# Side chains at the interface of a minibinder and a DUF4019 protein

An exposed strand edge poses a double chemical problem: a partner has to satisfy its backbone hydrogen bonds while fitting side chains to the surfaces around it. On this target, a DUF4019 domain-containing protein from Betaproteobacteria, those surfaces included helices, a sheet face and a proline-containing loop.

Target sequence: MERASGFGYGGAISSTRAPTRNSTGIRRMKRRLLPALLAGCLCANAAHAASTPDTEAADTAARAWLALIDSNDFAASWQQAAALFKASISQQQWLDALHSARSPLGKLQARTLQSTVPARTLPGAPPGDYVVIQYRARFDNRAEAIETVTPQREADGSWRISGYFVN

Starting 64-residue minibinder: MITLEELMERAKEELIKNGWAKVKIDDDALLLFVPQTPKPSPELADFIMEFFRPELEEFLRRKQ

The two are predicted to dock like this:
């Protein structure tokens, strides 16, 4: 199974081109509360993910960033995002994405921290200091949504958002 | 009506095309933006989709 990851780690190795893929790693269905999404970086060092000073700082930054989106300041959310974020998507593309994905949800009613998971490696991202944070949220038009927000520590020591998922 | 495999494939196609994914499902939309540059290869996109599979499964379960 030598799966040359031509792209580093970030470089995650993907499977062979052969149809025999074990893409159904269904055995991890227990303990899905945490984003033990097999980020690999959860390994030995994630023992206190929810209560370290870094995860608290990352959560604070994520909530501040989300507040920009919650108040419909979509442009500021792009402007204040991490450099990696801004290199990956133009401001206009980001505004369009948020108008499609967030505006229909209406106003935020509640957001509760569900998990924080520090990571040094993420799929498709350069090595760094990341925290994968999940929130459970309720909006006017959506009784339950899951937001996954990924702060990244930048060279100046600040935490800025490099990833966002909402469903 | 959409299956998990269909959802993952649509999201993967968008991810490869744009470096991020937005997929509309009925009246709902999901947005997936991972910290990456440049756009992922198909193999990397498969890995990313597996990373988010549990969230996608949960999303589909809630829509039942």
């Amino acid at each position: 199974m030598e799966r040359a990851s031509g792209f580093g780690y970030g470089g995650a190795i993907s499977s062979t081109r052969a149809p025999t893929r074990n893409s159904t790693g269904i055995r991890r269905m227990k303990r899905r509360l945490l984003p033990a999404l097999l980020a690999g970086c959860l390994c030995a060092n994630a023992a206190h993910a929810a209560s370290t000073p870094d995860t608290e700082a990352a959560d604070t930054a994520a909530r501040a960033w989300l507040a920009l989106i919650d108040s419909n300041d979509f442009a500021a959310s792009w402007q204040q995002a991490a450099a990696l974020f801004k290199a990956s998507i133009s401001q206009q593309q980001w505004l369009d994405a948020l108008h499609s994905a967030r505006s229909p949800l209406g106003k935020l009613q509640a957001r509760t921290l569900q998990s924080t998971v520090p990571a040094r490696t993420l799929p498709g991202a350069p090595p760094g200091d990341y925290v994968v944070i999940q929130y459970r949220a309720r909006f006017d038009n959506r009784a339950e949504a899951i937001e996954t927000v990924t702060p990244q520590r930048e060279a100046d020591g600040s935490w800025r958002i490099s990833g966002y998922f909402v469903n | 009506m959409i299956t998990l495999e269909e959802l993952m494939e649509r999201a993967k196609e968008e991810l490869i095309k744009n470096g991020w994914a937005k997929v509309k499902i009925d009246d709902d939309a999901l947005l997936l933006f991972v910290p990456q540059t440049p756009k992922p290869s198909p193999e990397l996109a498969d890995f990313i989709m597996e990373f988010f599979r549990p969230e996608l499964e949960e999303f589909l379960r809630r829509k039942q």

All structures and outcomes here were computed from models of the interface, not measured. Each step made its replacements in the binder that was then the running best.

## Beside the target's helices

Step 1. One would expect the K22->L/L56->F variant to bind much more tightly than the start, and it became the running best. In the binder's first strand, leucine gave up lysine's hydrogen bond to target S100 but still lay against it. In the second helix, L56 had grazed target F165, whereas F56 had no lasting contact. The binder shifted, and its T37 gained a backbone hydrogen bond with target G124. Neither replacement could be credited alone.

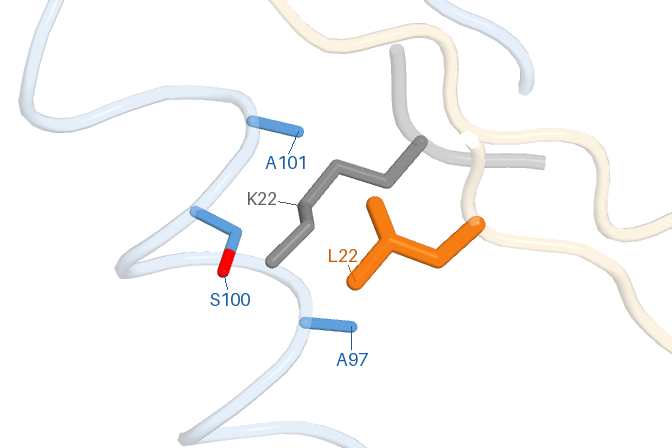
K22->L near target A97, S100 and A101, with the old side chain gray, the new one orange and target residues blue. These views use one predicted model apiece and draw its polar contacts as dashes; some don't hold up in repeat predictions, and the text doesn't count them.

Step 2. The F33->L variant outperformed the running best in predicted binding and was carried forward. This second-strand position kept its backbone hydrogen bond with target Y164 and its contacts with target F85 and I89, losing S88. The smaller, flexible leucine may have let the strand settle better.

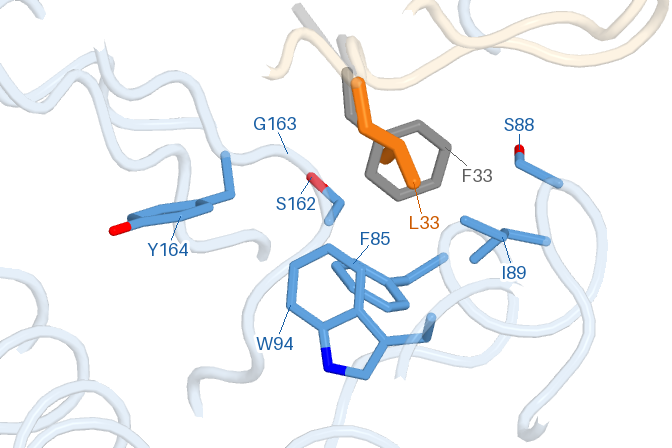
F33->L among target F85, S88, I89 and Y164.

Step 3. The replacement was W20->F, and the modelled hold on the target was far looser. This loop position still touched target I89 and Q93, but hydrogen bonds from binder T37 to target G124 and binder E55 to target Q134 disappeared. The larger indole ring perhaps helped position the whole binder.

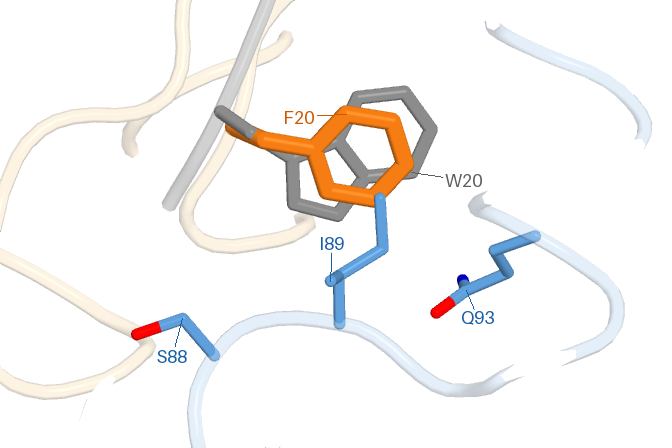
W20->F beside target S88, I89 and Q93.

Step 4. W20->S was predicted to hurt binding severely. No reliable bound arrangement emerged. A small polar serine presumably could not cover target I89 and Q93 as tryptophan had, and W20 stayed.

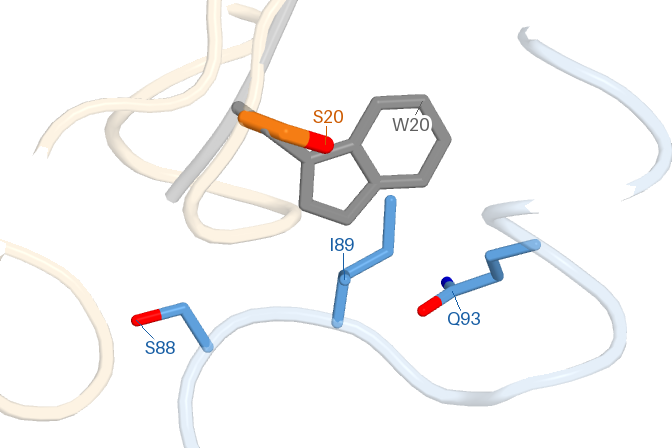
W20->S beside target S88, I89 and Q93.

## Along the paired strands

Step 5. One would expect L31->V/F52->A to bind much more weakly than the running best. Valine kept the backbone bond with target V166 and contact with target A101 and Y164, but fell short of W94 and A97. In the binder's second helix, alanine lost phenylalanine's contacts with target T148 and F165. Both replacements removed nonpolar surface, so either could have been responsible.

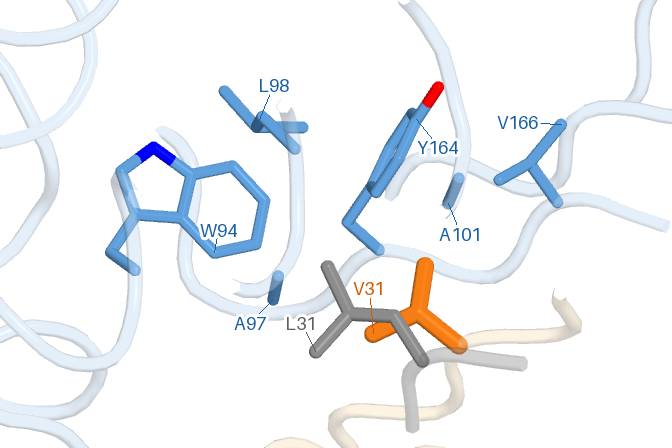
L31->V among target W94, A97, A101 and Y164.

Step 6. In computed binding, L30->F underperformed the running best by a wide margin. The ring met target F165 and N167, as leucine had, but the binder moved and its E55 lost the hydrogen bond to target Q134. The added bulk seemed to displace the binder.

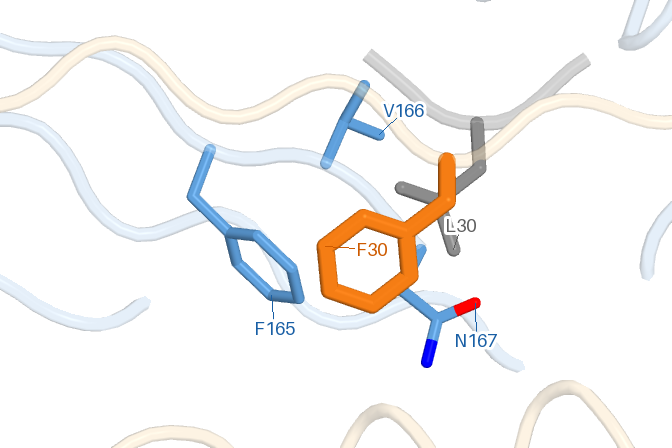
L30->F beside target F165, V166 and N167.

Step 7. With L31->W, the predicted hold was far looser. The complex could not be modelled with confidence, perhaps because tryptophan was too large for leucine's space among target W94, A97, A101 and Y164.

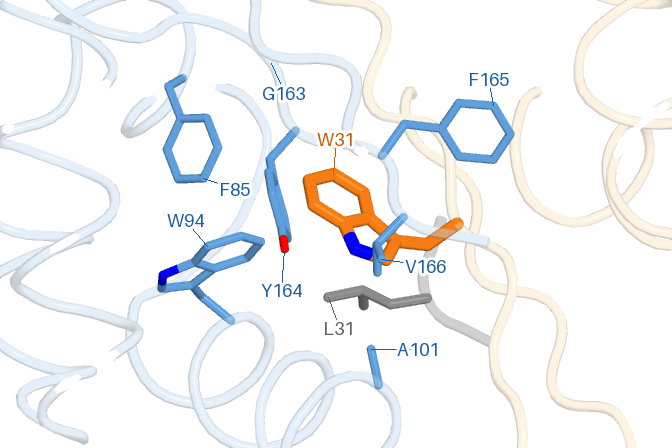
L31->W near target W94, A101, Y164 and V166.

Step 8. A29->P was computed to hurt binding greatly. Alanine had rested against target S100 and A101, whereas the variant had no dependable placement. Proline restricts the backbone and lacks an amide hydrogen, which probably disturbed the binder's second strand.

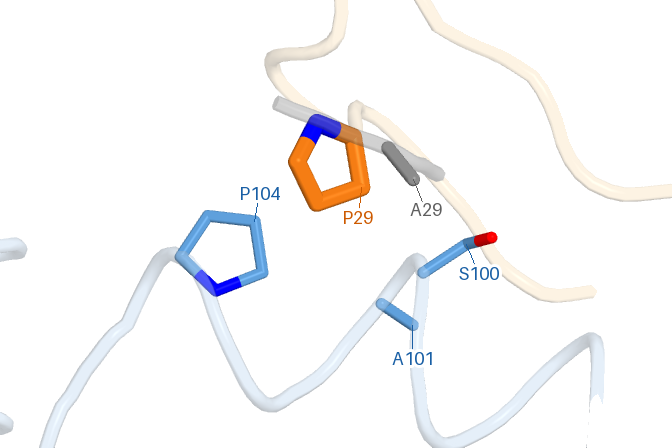
A29->P near target S100, A101 and P104.

## The target's loop and the strand's flanks

Step 9. One would expect P35->G to bind far more weakly than the running best. This binder loop proline had nestled against target L122, Y130, T150, S162 and G163. Glycine offered only a backbone hydrogen bond with target S162, and the binder shifted. That bond apparently could not repay the loss of the ring's packing and stiffness.

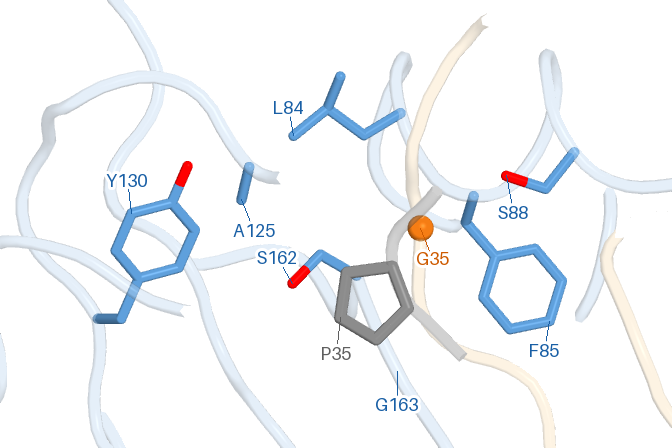
P35->G near target Y130, S162 and G163.

Step 10. E50->M underperformed the running best in predicted binding. Neither side chain at this second-helix position made steady target contact. Binder E55 lost its bond to target Q134 and binder F59 left target N167, but the contacts did not explain why.

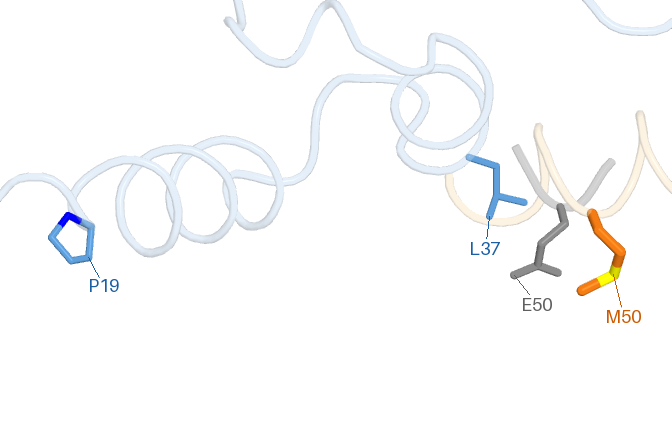
E50->M with target P19 and L37.

Step 11. The replacement was L33->A, and the expected hold was looser. Alanine preserved the backbone bond with target Y164 and touched target F85, but no longer reached I89. With phenylalanine also ranked below leucine, this position appeared to suit a medium-sized nonpolar side chain.

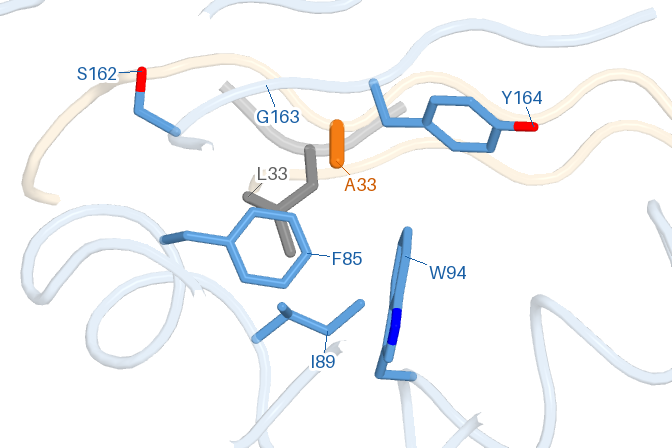
L33->A among target F85, I89 and Y164.

Step 12. F47->E was predicted to help binding, and it entered the running best. Phenylalanine in the binder's second helix had leaned on target P123, which glutamate only brushed. Elsewhere, binder A29 gained a backbone hydrogen bond to target N167 and binder L33 reached target W94, although binder P35 and F52 lost some contacts. Releasing the target's loop may have let the strand seat better.

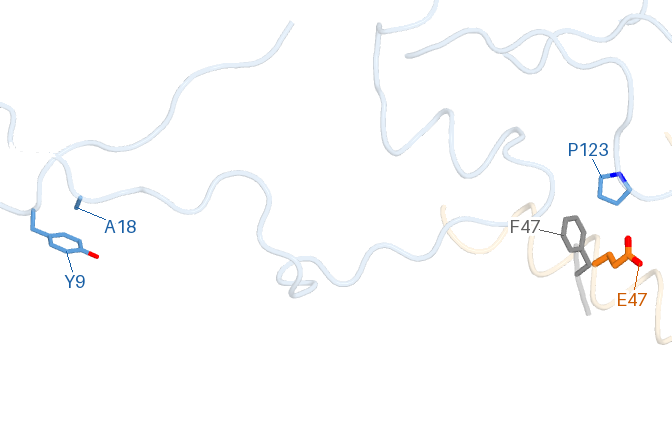
F47->E with target Y9, A18 and P123.

Step 13. One would expect L22->A to bind more weakly than the new running best. Alanine lost leucine's contact with target S100, the binder shifted, and the salt bridge from binder D28 to target R142 broke. The longer side chain may have braced the binder against the target's helix.

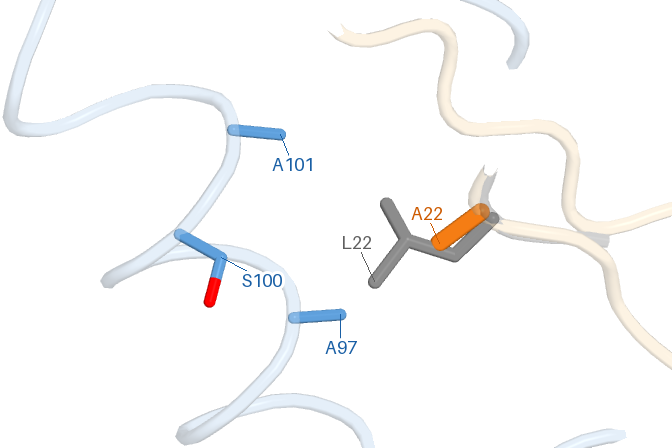
L22->A near target A97, S100 and A101.

Step 14. The E47->Y variant fell far below the running best in modelled binding. Tyrosine restored packing against target P123, while binder A29 lost its bond to target N167. Both aromatic residues tried here thus ranked below glutamate, suggesting that a ring on this proline came at a cost elsewhere.

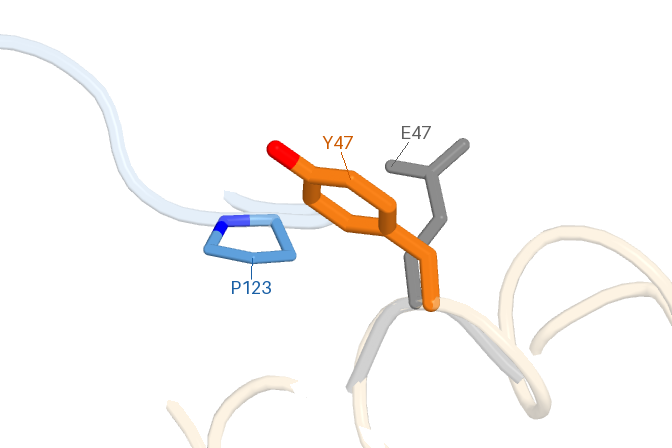
E47->Y beside target P123.

Step 15. With L33->P, the computed hold was far looser. No trustworthy bound structure was obtained. Leucine had touched target F85, I89 and W94 while pairing with the backbone of target Y164. Proline cannot donate a backbone hydrogen bond and likely disrupted that pairing.

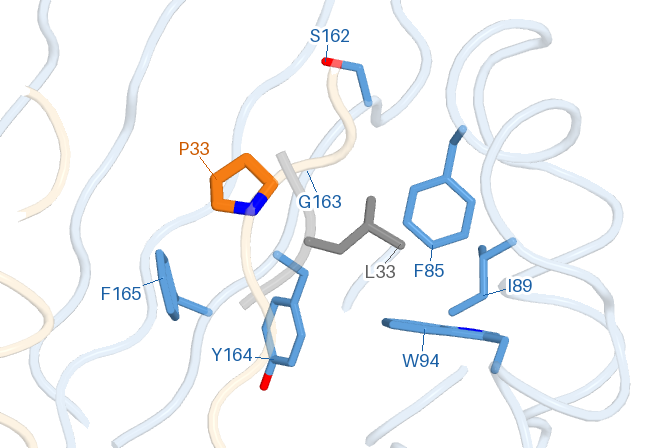
L33->P among target F85, I89, W94 and Y164.

Step 16. F51->H was predicted to hurt binding. From the binder's second helix, phenylalanine had covered target L122 and P123, but histidine reached only P123. Binder A29 also lost its bond to target N167. A smaller, more polar ring seemed a poorer match for this nonpolar patch.

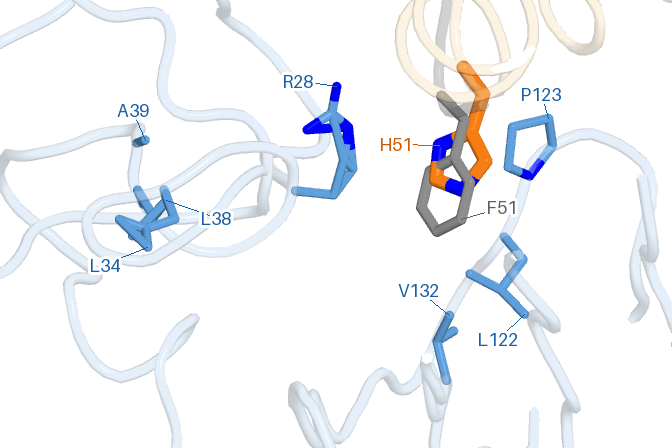
F51->H near target L122, P123 and V132.

## The middle of the binder's second strand

Step 17. One would expect L31->F to bind more weakly than the running best. The ring kept the backbone bond with target V166 and reached target I89, but gave up packing against A101 and V166. Binder L33 also lost target W94, suggesting that the larger residue crowded its neighbour.

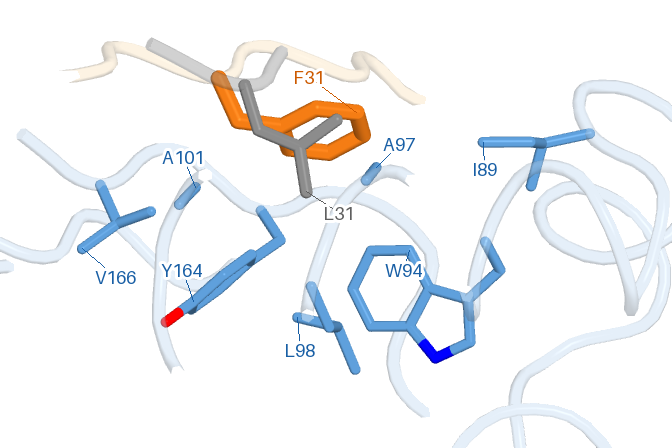
L31->F among target I89, W94, A101 and V166.

Step 18. A29->P/L30->D greatly underperformed the running best in predicted binding. The original residues had touched target S100, A101, F165 and N167, whereas the variant's placement was uncertain. A charge beside target F165 was plausibly unfavorable, but proline alone had already been very damaging in step 8, so aspartate's share remained unknown.

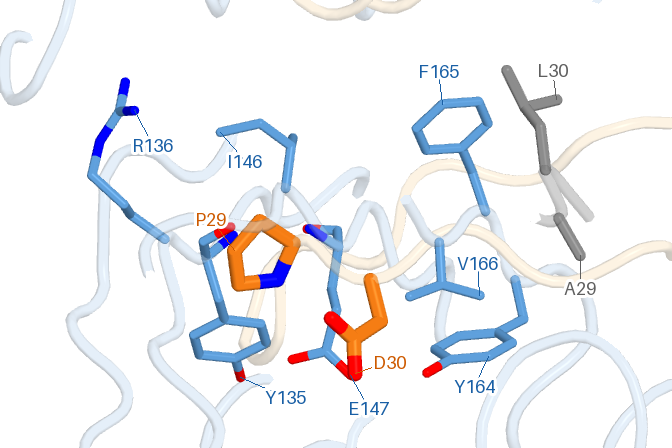
A29->P/L30->D laid onto the earlier design's pose, near target R136, I146, F165 and V166.

## What the interface favored

The best design overall carried K22->L/F33->L/F47->E/L56->F and had a confidently modelled interface. It was predicted to bind far more tightly than the start.

Final sequence: MITLEELMERAKEELIKNGWALVKIDDDALLLLVPQTPKPSPELADEIMEFFRPEFEEFLRRKQ

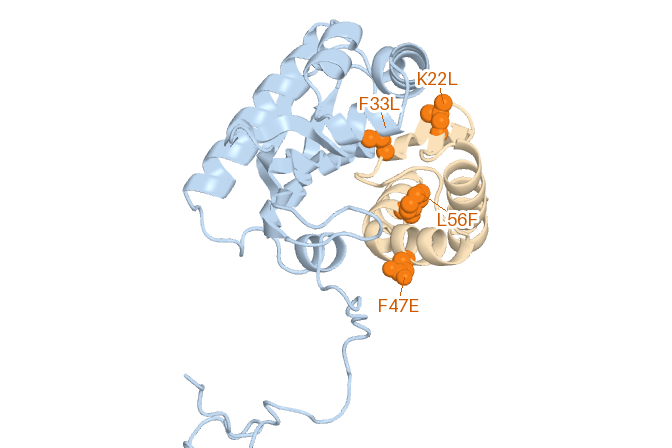
The final complex, with the target pale blue, the binder pale orange and side chains that differ from the start as orange spheres.

The predictions favored a binder strand paired through the backbones of L31 and L33 with target V166 and Y164. Leucine fared best among the residues tried at binder positions 30, 31 and 33, and alanine did better than proline at 29. Around that strand, the models favored the broad ring of binder W20 over target I89 and Q93, binder L22 against target S100, a rigid P35 in the binder's following loop, and nonpolar binder F51 on target L122 and P123. At binder position 47, they preferred a glutamate that hardly met the target.

The predictions argued against proline in the pairing strand, aromatic bulk at binder positions 30, 31, 33 and 47, and trimming the side chains at 20, 22, 33 and 35. They favored nonpolar side chains sized to their spaces, with the backbone pairing left intact.